Design review of a minibinder against transcription factor Pcc1

The target is transcription factor Pcc1 from Agaricomycotina, possibly a single domain of it: MSGWHSVTIKVPFASSKHALIAKQVIDVDRELQPQAVKRELSVDGNNLIASFDTLTVRLARLTVNAFLENVDLVVRTIEGFGEDAEKPPVRSQS

The starting design is a minibinder of 89 residues: QIIKRIIRLEITTRPPGSDSPEDDDTFIAYLEYYEGPNGGLLTKYQILLVALKIYKKLIFENSEEGRKLLKKVREEIEEYKEMIKEAYQ

Modelled complex:
């Protein structure tokens, strides 16, 4: 119980449609160890929100790394549908 | 010719055993990813750098197990640095 690690990653997209595509693509990932890794994906506005709860930091490393690689794949896939898909997130530059 | 893109990530970690949002640590990380020659290698390196920041937040105690895990992550990062140097030399 007290050994669970929690990480939430908010990834901005150019639109909520792109964030939803990302969620759908990444949701096809198989659950590797459901008793040791809990991953939830949701869309809030233009953002994909990924929440991870893992029993060990090693599992957090594996699942976070895989998620970020999938984000890279999704961005490349969206690029294939038009120039708007490749724009960097437009929110704040501070 | 390499194309570089940047995603601004907002990352939140909560210490194990905490049930208080005030213990949350939220930070901005920029994920750089690359297309073109050696783009995959450069991207994997950048992912490891972002992930290391996350692991440091998760391993906030002075346990020997935690130090060993961080050491292994740093060694992997150094391996990727060497592969990148070889790819450009």
């Amino acid at each position: 119980m007290s050994g669970w690690h929690s990480v939430t990653i908010k990834v901005p997209f150019a639109s909520s449609k792109h964030a939803l595509i990302a969620k759908q693509v990444i949701d096809v990932d198989r659950e590797l160890q459901p008793q040791a890794v809990k991953r939830e994906l949701s869309v809030d506005g233009n953002n994909l929100i990924a929440s991870f709860d893992t029993l060990t930091v090693r599992l957090a490393r594996l699942t976070v790394n895989a998620f970020l690689e999938n984000v890279d794949l999704v961005v490349r896939t969206i690029e294939g549908f038009g120039e708007d898909a490749e724009k960097p997130p437009v929110r704040s530059q501070s | 010719q390499i194309i570089k893109r940047i995603i601004r990530l907002e990352i939140t970690t909560r210490p194990p055993g905490s049930d208080s949002p005030e213990d949350d640590d939220t930070f901005i990380a920029y994920l750089e990813y690359y297309e073109g020659p050696n783009g995959g290698l450069l991207t994997k390196y950048q992912i490891l750098l972002v992930a290391l920041k996350i692991y440091k937040k998760l391993i906030f105690e002075n346990s020997e197990e935690g130090r060993k895990l961080l050491k292994k992550v740093r060694e992997e990062i150094e391996e990727y640095k060497e592969m990148i140097k070889e790819a450009y030399q």

The site combines a strand of the target, H5 to P12, with a helical face running from V57 to E79. That face is positively charged at one end, around R58 and R61. Farther along, nonpolar L68, V71 and V75 lie beside acidic E69 and D72, followed by R76 and a loop bearing F81. In the starting design, the binder's first strand pairs with the target strand, while its second strand and its helices cover the helical face.

All structures and outcomes here come from computation, and none reflects a measured affinity. Each candidate makes one replacement in the parent, the best design up to that point, and is compared with it.

The first candidate is K72→E in the binder's second helix, where the lysine has no stable contact with the target. The result is a gain in predicted affinity. The glutamate forms salt bridges with target R58 and R61, while binder E10 loses its bridge to target K10 and binder I47 loses contact with target N65. A lysine near these arginines is probably repelled, so the benefit could come from removing a positive charge, adding a negative one, or both. This candidate becomes the parent.

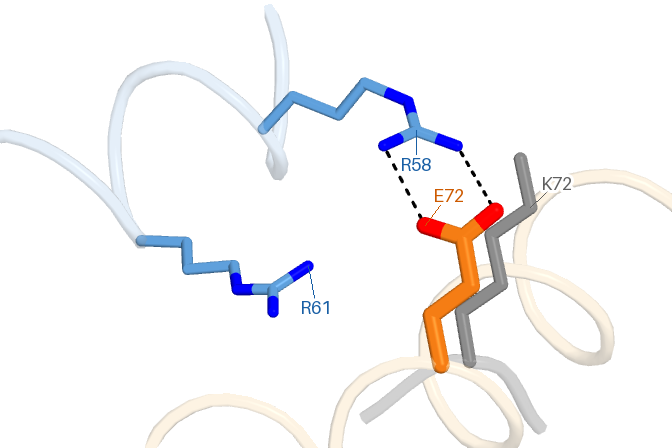
K72→E beside target R58 and R61, with the old side chain in gray, the new one in orange and target residues in blue. Dashes in these pictures mark polar contacts in a single prediction; the text counts only contacts that most of the models share.

L48→I alters a leucine in the first helix that only grazes target N65. In this variant, the binder's predicted hold on the target is unchanged. Isoleucine grazes the same residue; elsewhere, binder V50 meets target L68 and binder L69 leaves target R58. The position seems too marginal for the branching of its side chain to matter, and leucine stays.

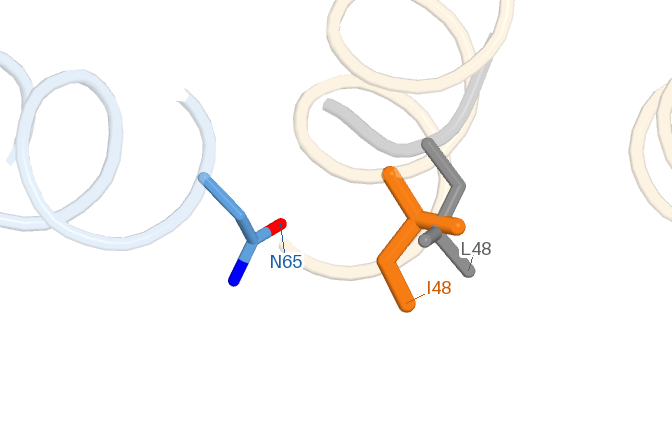
L48→I with target N65.

E35→D shortens a side chain in the second strand that rests against target R76. Candidate and parent are predicted to bind about equally. Aspartate makes a salt bridge with target R76 and touches target F81. An ion pair must repay the cost of drawing its charges out of water, which may be why this one brings no advantage. Glutamate is retained.

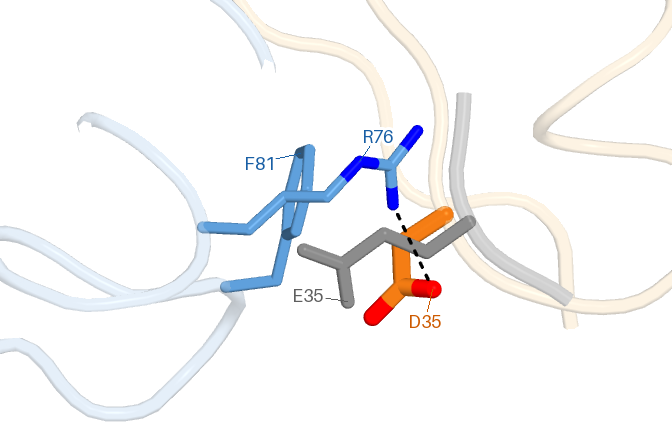
E35→D with target R76 and F81.

Y33→I, also in the second strand, replaces a tyrosine that lies against target D72 and V75 and hydrogen bonds to target E79. With this replacement, the binder is predicted to grip the target better. Isoleucine keeps the contacts with D72 and V75 and gives up the hydrogen bond, while binder I3, R5 and E35 all come to touch target F81. A compact, beta-branched side chain suits a strand and may let the sheet settle more comfortably against the target helix. The parent now carries both K72→E and Y33→I.

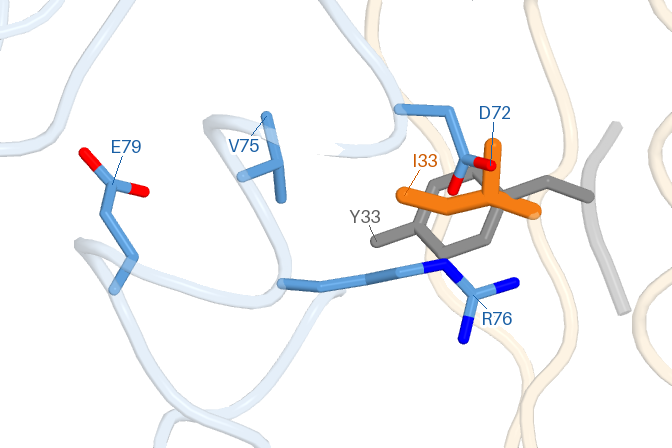
Y33→I with target D72, V75, R76 and E79.

I7→L changes a residue of the first strand that sits against target P12 and V75. The change seems to do nothing for predicted binding. Leucine only brushes target V11, P12, V71 and V75, and binder I3 and R5 lose contact with target F81. The looser fit appears tolerable, which also suggests that these F81 contacts count for little by themselves. The parent is kept.

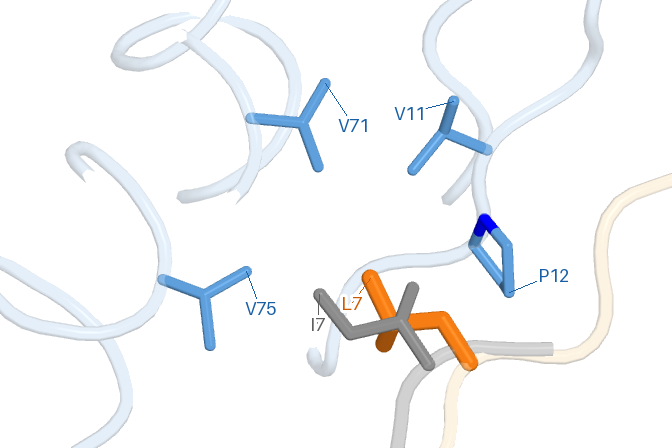
I7→L with target V11, P12, V71 and V75.

I47→L falls in the first helix, where isoleucine presses against target L68 and E69. Predicted affinity is on a par with the parent's. Leucine covers the same residues, although binder I3 and R5 separate from target F81 and binder P16 from target H5. Either isomer apparently supplies enough nonpolar surface, and isoleucine stays.

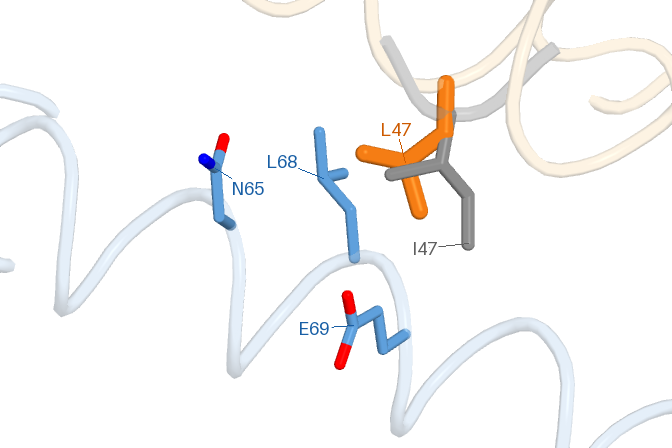
I47→L with target N65, L68 and E69.

I7→V trims the first-strand isoleucine that meets target P12 and V75. The modelled hold on the target is essentially the same. Valine reaches V75 but no longer P12. Binder I3, R5 and E35 all leave target F81, with E35 moving onto target R76. Taken with the leucine candidate, this suggests that position 7 accepts several aliphatic shapes. Valine is not carried forward.

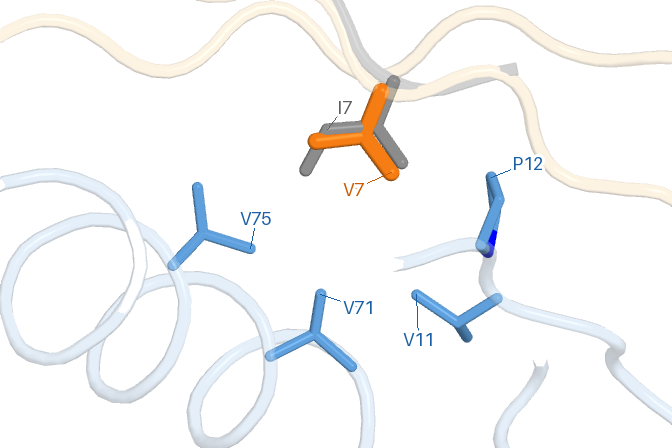
I7→V with target V11, P12, V71 and V75.

D19→H lies in the loop after the first strand, where aspartate makes glancing contact with target M1. Set against the parent, the candidate is expected to bind about as well. Histidine finds no lasting partner, so this part of the loop probably contributes little to the interface. The parent stands.

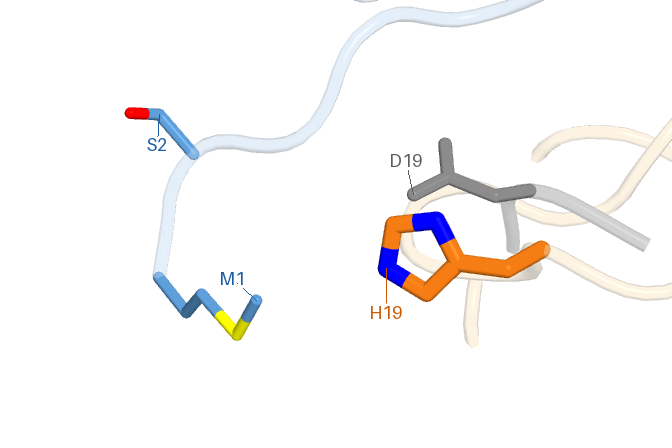
D19→H with target M1 and S2.

E35→G removes a second-strand side chain that, in the present parent, leans on target F81. With glycine here, the computed grip is about the same, although the residue has no persistent contact with the target. Since glutamate, aspartate and glycine all fare alike, the side chain looks dispensable for the interface. Glutamate remains.

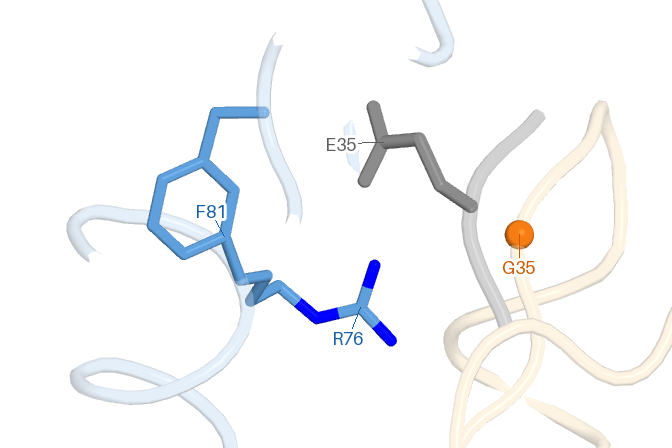
E35→G with target R76 and F81.

Y34→F takes the hydroxyl off a second-strand tyrosine whose backbone hydrogen bonds to target R76. The replacement appears to have no effect on predicted binding. Phenylalanine makes the same bond, as is natural for an interaction that uses the binder's main chain. Tyrosine is kept.

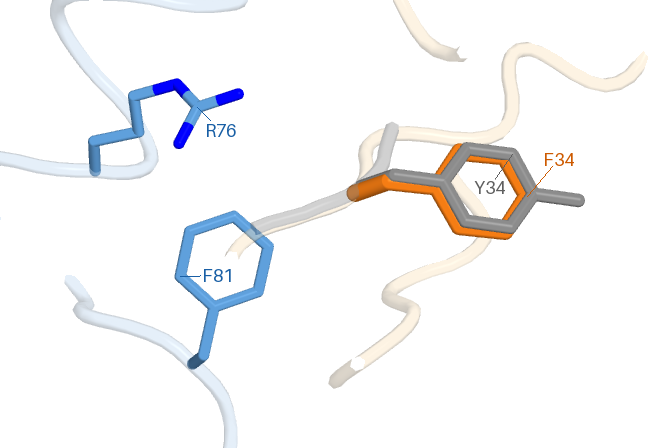
Y34→F with target R76 and F81.

R5→Y replaces a first-strand arginine that hydrogen bonds to the backbone of target G80 and lies along target F81. Predicted affinity comes out level. Tyrosine instead rests on target V75 and E79 and hydrogen bonds to the latter. Binder I3 and E35 lose target F81, and binder K68 is no longer close to the like charge of target R58. The gains and losses may offset one another, and the parent is unchanged.

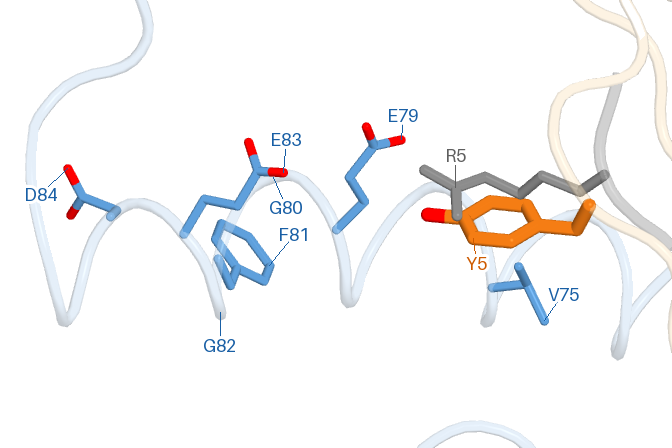
R5→Y with target V75 and the stretch from E79 to D84.

E10→H sits within the strand pairing, where glutamate engages target K10 through backbone hydrogen bonding, side-chain contact and, in this parent, a salt bridge. In this variant, the predicted hold is about what it was. Histidine preserves everything but the salt bridge, and binder R5 picks up contact with target E79. The pairing probably matters more than the charge here. Glutamate stays.

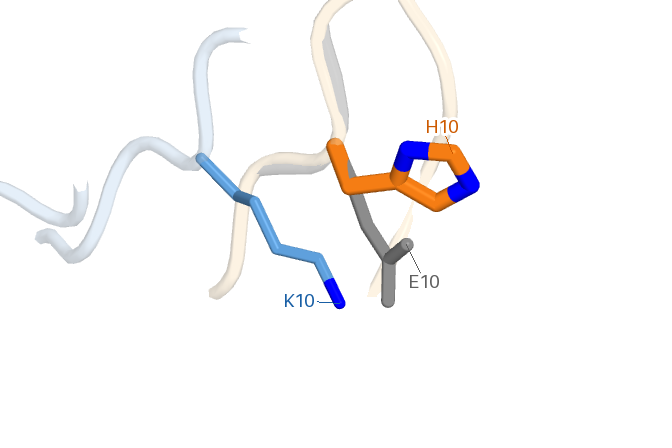
E10→H with target K10.

E72→Y exchanges the second-helix glutamate that bridges to target R58 and R61. Candidate and parent are computed to bind much alike. Tyrosine lies against R61 without either salt bridge; binder V73 loses target R61, and binder R5 and E35 lose target F81. Because a neutral residue does as well as glutamate, the earlier gain may owe much to removing lysine, though an aromatic ring against arginine could also compensate for the lost bridges. Glutamate remains in the parent.

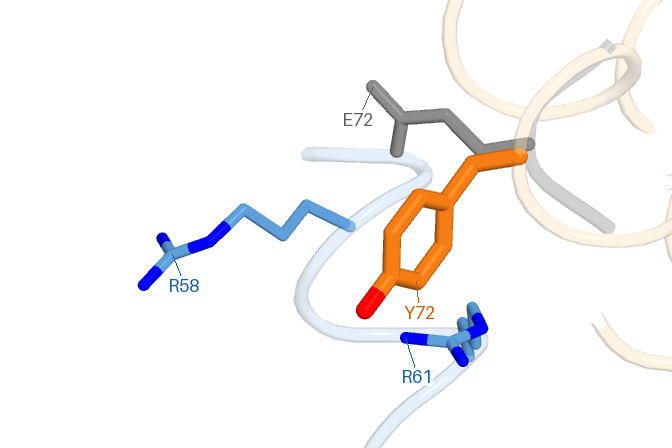
E72→Y with target R58 and R61.

Y30→F affects a second-strand tyrosine with no sustained target contact. With phenylalanine, the binder is predicted to grip about as firmly. The new ring likewise stays clear of the target, so the hydroxyl presumably has no part in the interface. The replacement is not adopted.

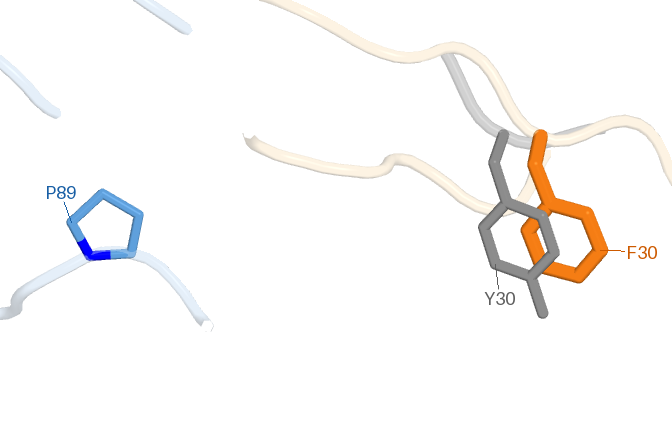
Y30→F with target P89.

T43→Q lengthens a residue in the first helix that sits against target D72. The change is predicted to hurt binding. Glutamine still touches D72 and binder I33 gains target R76, while binder I3 and R5 lose target F81 and binder P16 loses target H5. Those same losses carry no penalty with I47→L, so the contacts do not explain the result. One possibility is that a short side chain fits this spot better than a long, flexible one. Threonine is retained.

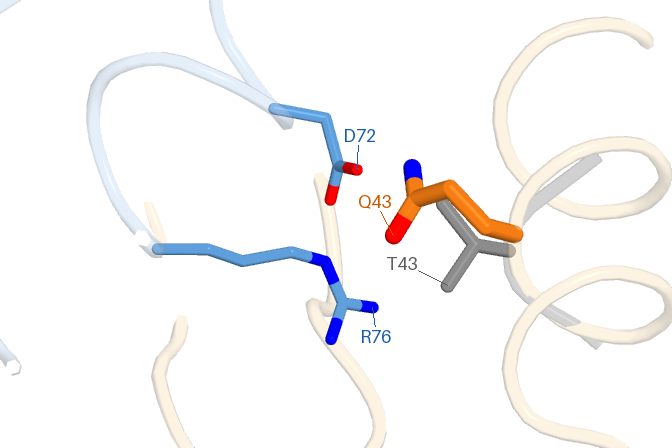
T43→Q with target D72 and R76.

A51→Q enlarges a first-helix alanine that just reaches target N65 and L68. The outcome is parity in predicted affinity. Glutamine lies against N65 and hydrogen bonds to it. Farther away, binder I33 and E35 gain contact with target R76, binder Y34 loses its backbone bond to that arginine, and binder I3 and R5 leave target F81. There seems to be room for a larger polar residue but no net reward, and alanine stays.

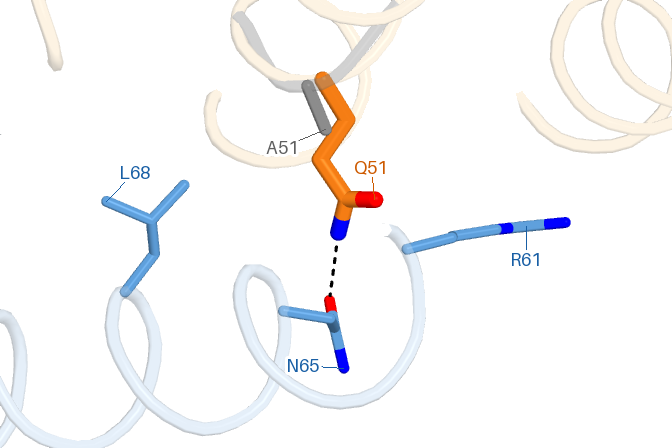
A51→Q with target R61, N65 and L68.

P16→T replaces a loop proline that rests on target H5. In this variant, the binder's modelled hold is much the same. Threonine touches target G3 and hydrogen bonds to H5, plausibly trading one modest interaction for another at the edge of the site. Proline is kept.

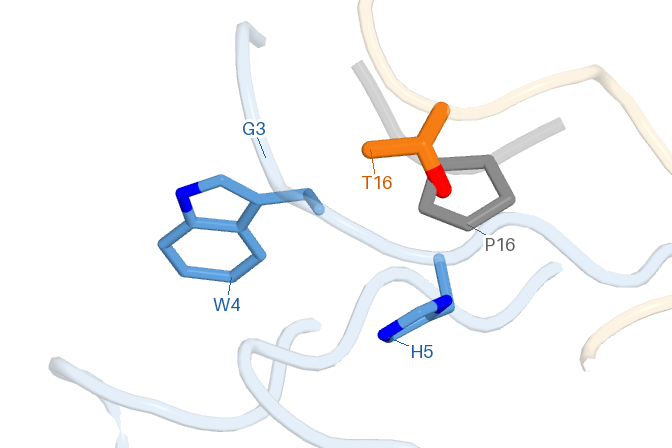
P16→T with target G3, W4 and H5.

The best design overall carries K72→E and Y33→I. It ranks far above the start in predicted binding, and its interface is modelled with confidence.

Its sequence is: QIIKRIIRLEITTRPPGSDSPEDDDTFIAYLEIYEGPNGGLLTKYQILLVALKIYKKLIFENSEEGRKLLKEVREEIEEYKEMIKEAYQ

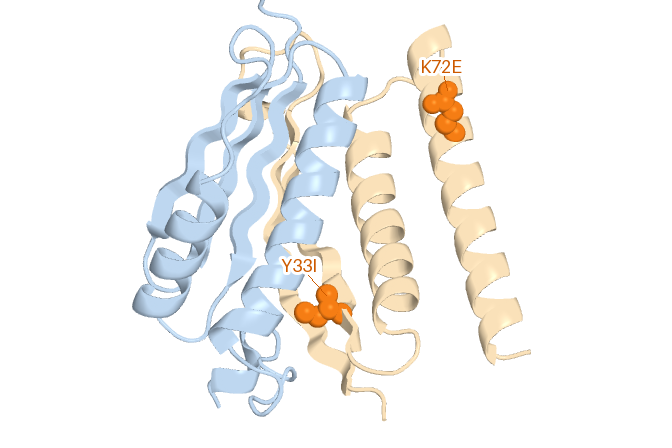
The whole final complex, with the target in pale blue, the binder in pale orange and the side chains that differ from the start as orange spheres.

The predictions favor a binder that pairs with the target strand and covers the adjoining helix. Binder E10, T12 and R14 make backbone hydrogen bonds to target K10, T8 and S6, respectively. Nonpolar binder L9, I11, I54 and L58 cover target V11, I9 and V7, while binder I47 and V50 cover target L68, and binder I59 and L69 meet target V57. Polar contacts join binder K44 to target E69, binder Y55 to target R61 and N65, and binder E76 to target R61. Of these positions only 10 and 47 are varied, accepting histidine and leucine respectively, so the importance of the rest is inferred from the modelled structure.

The clearest preferences lie along the target helix. Binder position 72, facing target R58 and R61, does well with glutamate or tyrosine, and lysine is best avoided. Position 33, over target D72 and V75, favors compact isoleucine over tyrosine, even at the price of a hydrogen bond. Position 43, also against target D72, favors threonine over glutamine. Position 7 takes isoleucine, leucine or valine, and positions 5, 16, 19, 30, 34, 35, 48 and 51 tolerate the replacements tried. An added hydrogen bond or salt bridge does not reliably raise predicted affinity, and the predictions seem instead to favor a compact fit around target D72 and V75 and less positive charge opposite target R58 and R61.